# Tuning a nanobody against a bacterial acetyltransferase

The nanobody covers a patch of helix, strand and loop on a putative acetyltransferase from Bacillota, where acidic and polar side chains lie among hydrophobic ones. Every structure and binding outcome described here comes from calculation, not experiment.

Target: MKIRKYKQDDCLEIIQLFEDTIKSINSFDYTPIQIDAWLNNHRTPNQWNQLLLSHHTYVAIEDNKVVGFADIDDCGYFDHLYVHKDYQHQGIATLLSDTVEELHLAPIIQTDASITARPFFERRGYQVLQEQHVQCNGIELTNYKMEKKMGPSN

Starting nanobody: QVQLQESGGGLVQAGGSLRVSCAASGRTPSHLTMAWFRQAPGKEREFLAAMNHQGNTKYGDSVRGRFTISRDYAKNSVDLQLDGLRPEDTAVYYCAAVISLNILTSPDEYDYWGQGTQVTVSS

The predicted pose of the binder on its target:
């Protein structure tokens, strides 16, 4: 297991990992119609690459493939945390989260966590500020605005 | 603070097209919902379109099918393509933003506003 910075060549693999994980893992907590709406993301590969390069983005590598990724922006928004569907429960999400949190980019880290991810973030000390009902083409998806107050780095 | 600057307004003939752009600058978190409103003289601000950070969109009823919202994540900007313009589309077009994934249509739900750009459609 190795953590490294995202590079453009990872982009298509990350998109596939994102889609596969939502279909396989998040489908436990969301209906098929909700999963379809979530995956009906109009982001192109170029837009994904632009977003991931503009953030502090890290990938987890095992068996010469990307098995997870996480990104955080300069304002402390923890945007993505995804682990390959076949590599669940191996501490990859913890390692990625430690990596982005230890950048100490902001005094407060915020995220919009899925139903699936909420217990993980709670165990890391995030608190729910608001249950959210986000509309996508008439389909409502529930997620949670969460935050963690960071201590000083020294 | 988030600062919004609209551009691309102007005069266009009926049936024509125009693209208005909104650039966000300053200390801008990536999870903004960005929206377009317009206000004609003597009227209230009307919701046109919005896109949240995840790419979800919502359109106002009066413009559905004619206007298209798009986002450039590298430039942190949002564009509204205005097609099939009519004299009734003449208004000041405003960009607005809020730190939320929820797309709400009331102007009161948006915290940041641009100065507006004039769009005038001649008959």
């Amino acid at each position: 297991m190795k953590i490294r910075k995202y590079k453009q060549d990872d982009c298509l693999e990350i998109i596939q990992l994102f889609e596969d994980t939502i279909k396989s893992i998040n489908s436990f907590d969301y209906t098929p119609i909700q999963i379809d709406a979530w995956l009906n993301n109009h982001r192109t590969p170029n837009q994904w690459n632009q977003l991931l390069l503009s953030h502090h983005t890290y990938v987890a590598i095992e068996d010469n493939k990307v098995v997870g990724f996480a990104d955080i922006d300069d304002c402390g928004y923890f945007d993505h945390l995804y682990v390959h569907k076949d590599y669940q429960h191996q501490g990859i999400a913890t390692l990625l989260s430690d990596t982005v949190e230890e950048l100490h980019l902001a005094p407060i880290i915020q995220t919009d966590a899925s139903i699936t991810a909420r217990p993980f973030f709670e165990r890391r000390g995030y608190q729910v500020l608001q249950e959210q009902h986000v509309q996508c083409n008439g389909i409502e998806l529930t997620n949670y605005k969460m935050e963690k107050k960071m201590g000083p780095s020294n | 603070q988030v600062q919004l600057q609209e551009s691309g307004g102007g005069l266009v003939q009926a049936g024509g097209s125009l693209r208005v752009s909104c650039a966000a600058s300053g200390r801008t978190p990536s999870h903004l919902t960005m929206a377009w409103f317009r206000q004609a003289p003597g009227k209230e601000r009307e919701f046109l379109a919005a896109m949240n950070h995840q790419g979800n969109t919502k359109y106002g009823d009066s413009v559905r099918g004619r206007f298209t919202i798009s986002r450039d994540y590298a430039k942190n900007s949002v564009d509204l393509q205005l097609d099939g313009l009519r004299p009734e589309d003449t208004a000041v077009y405003y960009c607005a933003a809020v730190i939320s994934l929820n797309i709400l249509t009331s102007p009161d739900e948006y915290d940041y506003w641009g100065q507006g750009t004039q769009v005038t459609v001649s008959s």

Residues are numbered sequentially along each chain, not by an antibody scheme. Mutations are always in the nanobody, whose binding loops are CDR1, CDR2 and CDR3. Each variant is built on and compared with the current lead, the best design so far.

## 1. T28R and H53F

In CDR1, T28 grazes target C75. In CDR2, H53 hydrogen-bonds to target R43 and D79 and rests against L51. Predicted binding is sharply reduced, and no reliable pose emerges. Phenylalanine cannot replace histidine's bond to D79, a plausible cost, though T28R may also contribute.

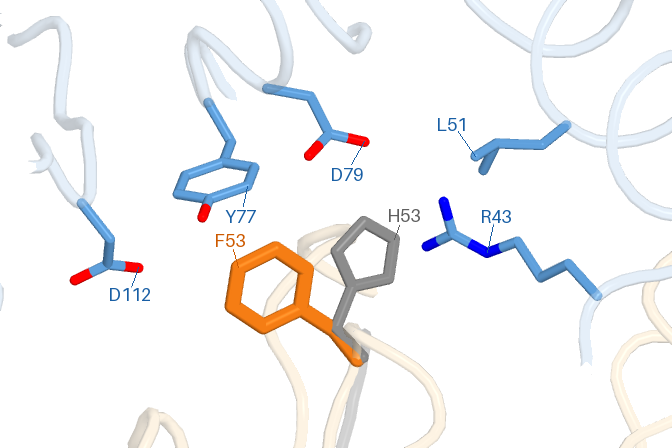
H53F overlaid on the earlier pose, with the old side chain gray, the new one orange, and target R43, L51 and D79 blue. Only one of the repeated predictions is pictured each time, with dashes for its possible hydrogen bonds; some don't hold up in repeat predictions, and the text doesn't count them.

## 2. G55A and L101F

G55 in CDR2 has no stable contact, while L101 in CDR3 lies against target D112 and V134. Predicted binding is improved, and both mutations enter the current lead.

A55 now meets target H42 and R43, and F101 keeps leucine's partners. Nanobody N102 gains hydrogen bonds to the target backbone at H133 and Q135. These additions may outweigh two losses: nanobody N56's contact with C136 and framework Y73's bond to R43.

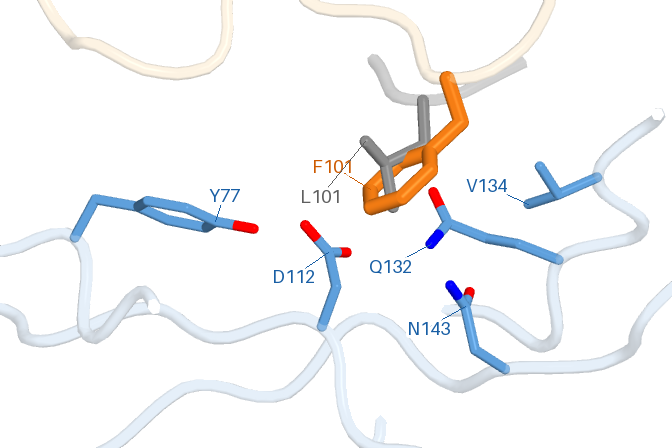
L101F beside target Y77, D112 and V134.

## 3. P29I and S30N

In CDR1, P29 sits against target C75, and S30 hydrogen-bonds to target H55 and D73. The calculation strongly disfavors the pair and yields no dependable pose. Losing proline's rigidity or crowding the serine site could each unsettle the loop.

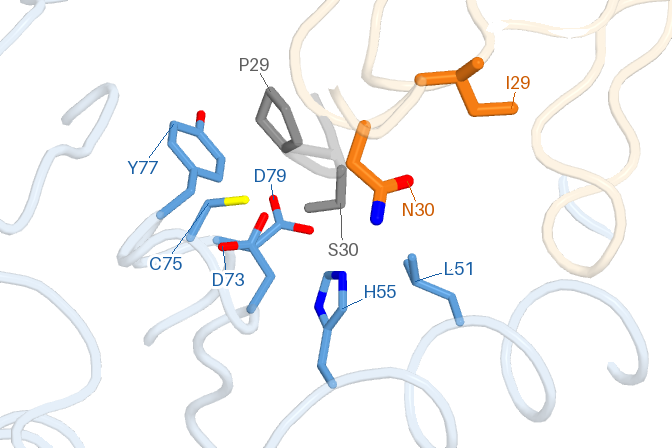
P29I and S30N near target H55, D73 and C75.

## 4. S30T and I99K

S30 bonds to target H55 and D73, whereas I99 in CDR3 has no lasting partner. Predicted binding is much weaker.

T30 keeps H55 but loses D73, and nanobody N102 loses its bond to H133. Threonine's extra methyl may fit poorly, or K99, which makes no steady contact, may disturb CDR3.

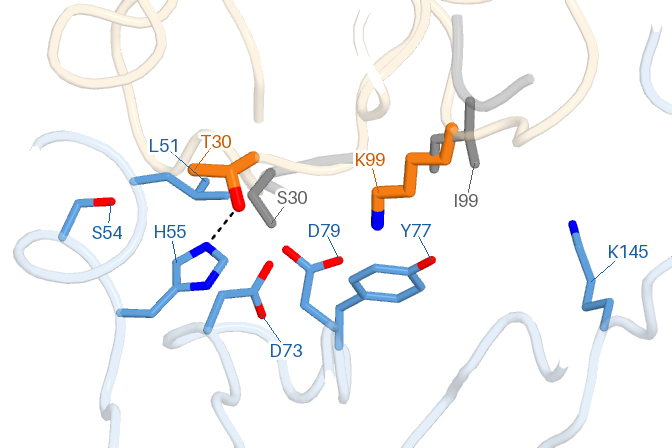
S30T and I99K with target H55, D73 and K145.

## 5. H31L and F101T

H31 in CDR1 leans on target Y77, and F101 on target D112 and V134. Predicted binding is greatly reduced, with no trustworthy pose. Leucine may match the tyrosine less well than a flat ring does, and threonine may be too small and polar to cover V134.

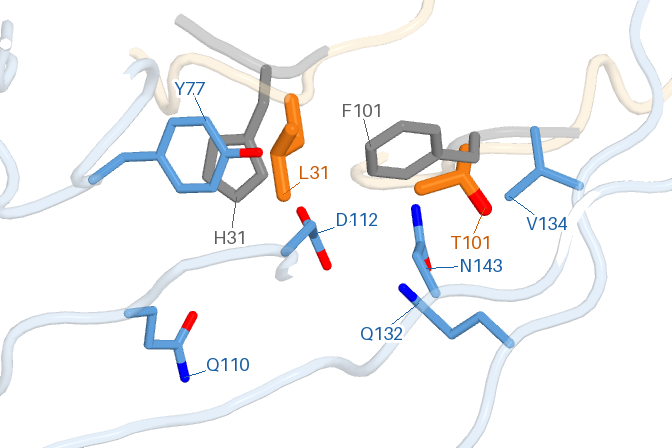
H31L and F101T overlaid on the earlier pose, with target Y77, D112 and V134.

## 6. S30A and N56H

S30 links target H55 and D73, while N56 in CDR2 only brushes target N41 and C136. This variant is heavily disfavored by the calculation.

A30 retains the backbone bond to D73 but loses the side-chain bonds, and nanobody H53 trades L51 and D79 for a bond to target Y77. New bonds from H56 to the target's W38 backbone and from nanobody Y73 to R43 apparently cannot compensate.

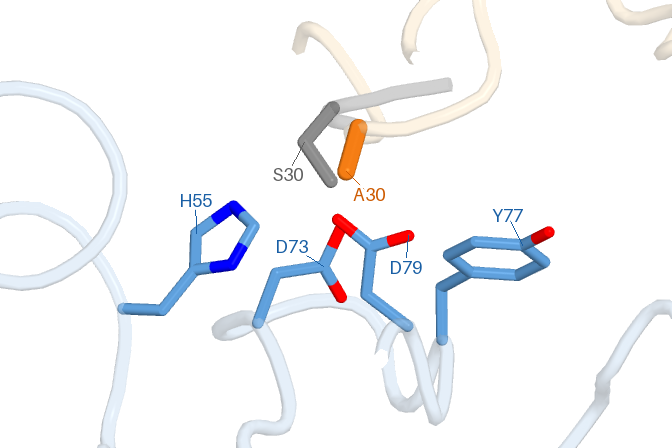
S30A beside target H55 and D73.

## 7. S30P and N56L

S30 holds target D73 through both backbone and side chain, and N56 skims target N41 and C136. Predicted binding is far weaker, and the nanobody cannot be placed reliably. Proline has neither a hydroxyl nor a backbone NH, which may explain the loss, although N56L is not tested separately.

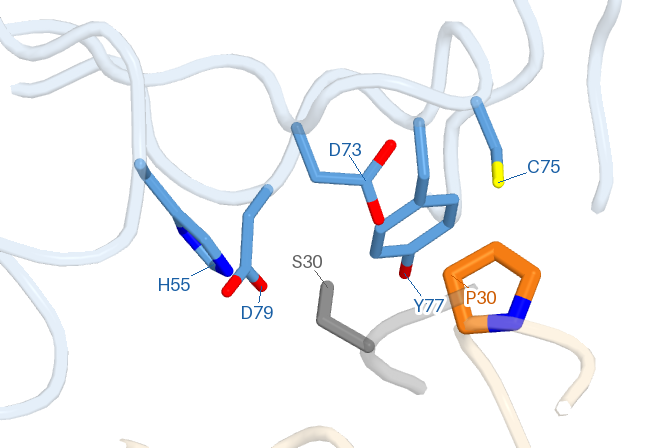
S30P near target H55, D73 and C75.

## 8. R27V and S30V

R27 in CDR1 touches target C75, near S30's bonds to target H55 and D73. The calculation strongly disfavors these mutations, leaving the pose uncertain. Valine cannot supply serine's side-chain bonds and may be too short to replace arginine.

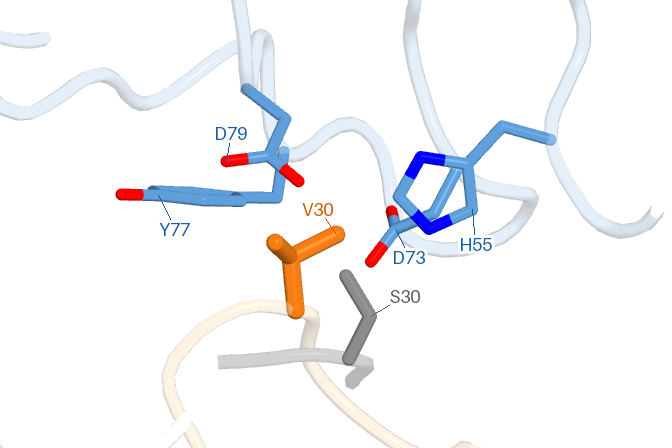
S30V overlaid on the earlier pose, with target H55 and D73.

## 9. Q54L and T57P

In CDR2, Q54 lightly contacts target N41, H42 and R43, while T57 has no regular partner. Predicted binding is stronger, so both mutations join G55A and L101F in the current lead.

L54 remains peripheral, but P57 settles against target H42, and nanobody N56 gains a hydrogen bond to the same histidine. Proline may steady the loop in a helpful shape, though its effect cannot be separated from leucine's.

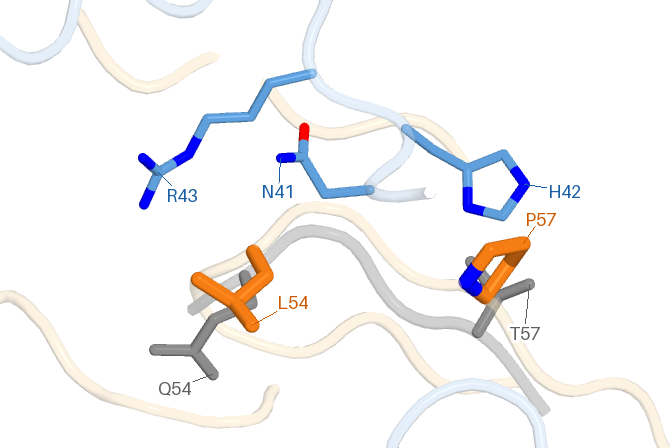
Q54L and T57P beside target N41, H42 and R43.

## 10. N52S and L104P

Neither N52 in CDR2 nor L104 in CDR3 consistently touches the target. Predicted binding is reduced. The replacements gain no stable contacts, and nanobody N102 loses its packing against target V134, suggesting an indirect effect on loop shape.

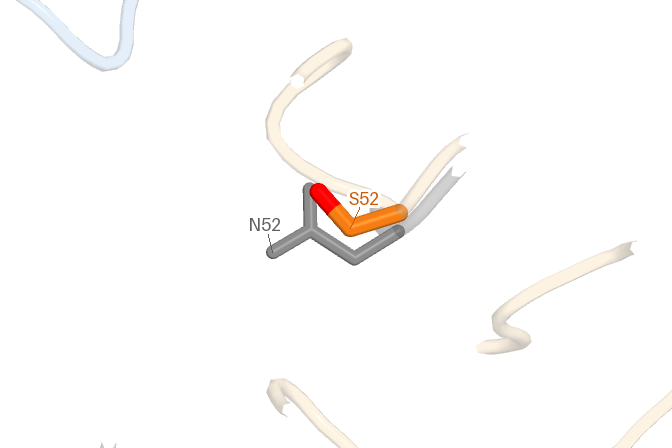
N52S, with no target residue close enough to draw.

## 11. L32I and E109D

L32 in CDR1 and E109 in CDR3 both lack persistent target contacts. Predicted binding is essentially unchanged, and the current lead stays. The new residues also sit outside the interface and keep similar chemistry, which may explain the tolerance, although nanobody S30 loses its packing against H55.

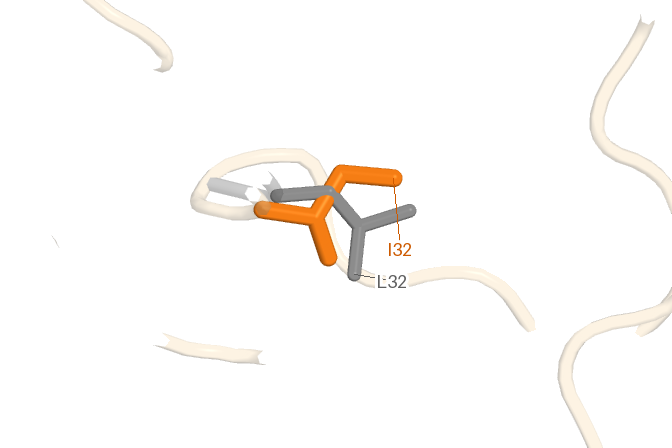
L32I, with no target residue within drawing range.

## 12. P29I and P57E

P29 rests on target C75, and P57 on target H42. Predicted binding is sharply reduced, without a credible pose. Removing both prolines may loosen both loops. P29I also appears in variant 3, which casts suspicion on it without isolating it.

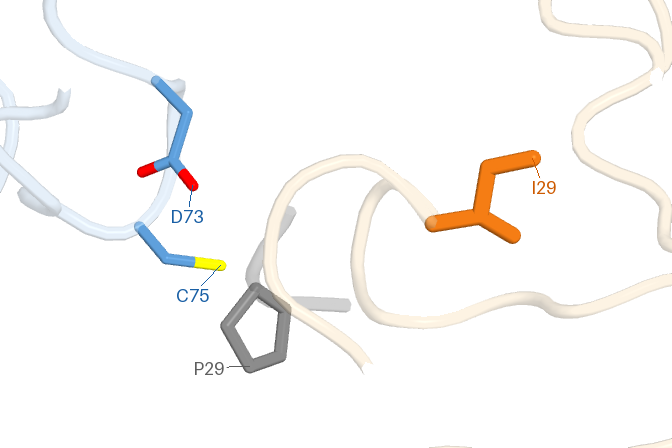
P29I overlaid on the earlier pose, with target D73 and C75.

## 13. N52S and E109D

Neither N52 nor E109 has a steady target partner. The calculation disfavors the pair. Neither replacement gains one, and nanobody N102 again loses target V134. N52S, shared with variant 10, is the likelier cause, perhaps because asparagine supports the neighboring loops.

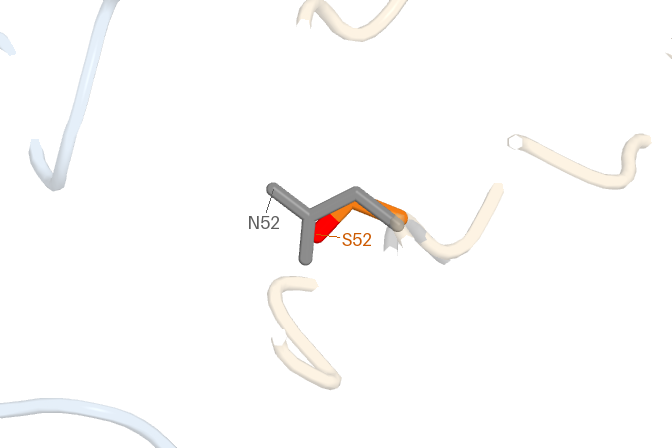
N52S, with no target residue near enough to show.

## 14. R27Y and N102G

In the current lead, R27 touches target C75 and bonds to the D74 backbone. N102 bonds to the target backbone at H133 and Q135. Predicted binding is much weaker.

The nanobody adopts a different pose, with Y27 against target Y58 and L103 and bonded to the T99 backbone, while G102 has no stable contact. Losing anchors in both loops may release the original arrangement.

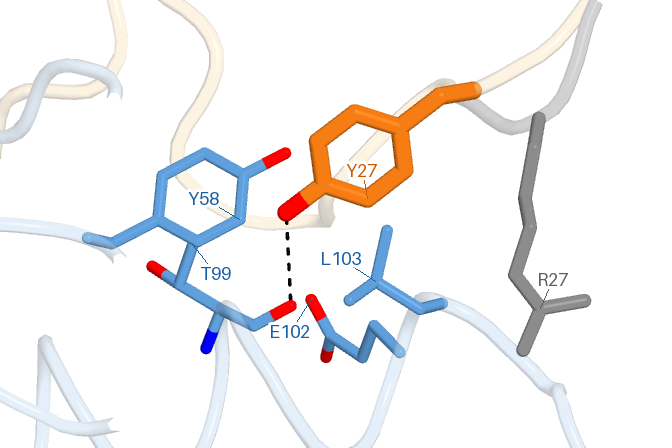
R27Y with the earlier nanobody overlaid on the new pose, beside target Y58, T99 and L103.

## 15. H31V and N102H

H31 contacts target Y77, and N102 lies along the target strand from H133 to Q135. The variant is strongly disfavored by the calculation, and no convincing pose results. Histidine may not reproduce the amide's bonding geometry, and valine may cover Y77 poorly.

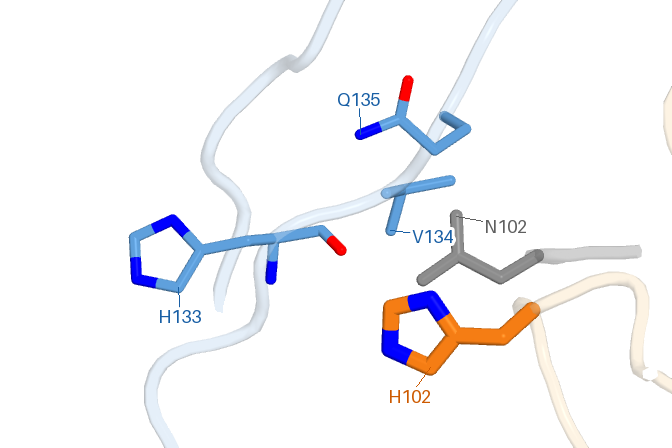
N102H beside target H133, V134 and Q135.

## 16. F101L and L104P

F101 covers target D112 and V134, while L104 makes no lasting contact. Predicted binding is about the same, so the current lead is retained.

L101 keeps both partners, and P104 gains none. This suggests that the aromatic ring is dispensable and points indirectly to G55A in variant 2 and N52S in variant 10.

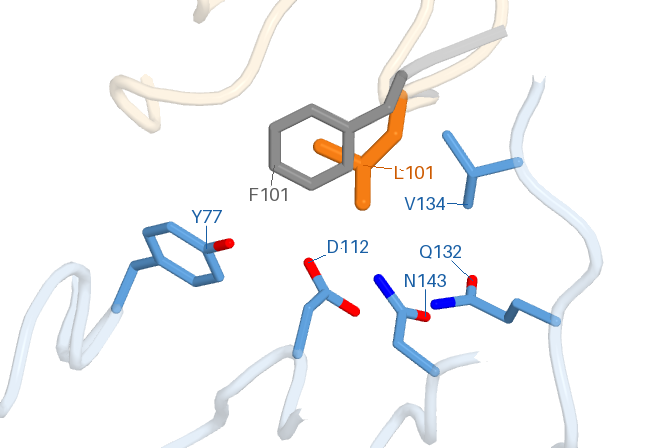
F101L near target Y77, D112 and V134.

## The final design

Variant 9, carrying Q54L, G55A, T57P and L101F, is the best overall. Its predicted binding is far stronger than the starting nanobody's, and its interface is modelled with confidence.

Final nanobody: QVQLQESGGGLVQAGGSLRVSCAASGRTPSHLTMAWFRQAPGKEREFLAAMNHLANPKYGDSVRGRFTISRDYAKNSVDLQLDGLRPEDTAVYYCAAVISFNILTSPDEYDYWGQGTQVTVSS

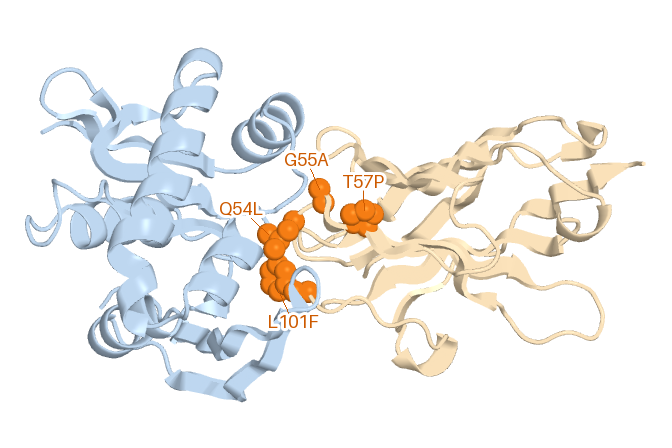
The final complex, with the target pale blue, the nanobody pale orange and the mutated side chains as orange spheres.

## What this target wants from a binder

In CDR1, the predictions favor a small hydroxyl side chain, S30, bridging target H55 and D73. Every variant replacing it fares far worse, though always alongside another mutation. Around it, they favor R27 and P29 against target C75 and the H31 ring against target Y77.

In CDR2, they favor polar H53 bonding to target R43 and D79, with compact A55 and P57 and hydrogen-bonding N56 around target H42. In CDR3, leucine or phenylalanine at 101 suits target V134, while N102's amide pairs with the target strand's backbone. Framework R71, Y73 and A74 contact the target helix around Q47 and Q50 but remain untested.

The predictions argue against removing these polar anchors, replacing the interface prolines, or assuming that a residue such as N52 is free to change because it lacks target contacts.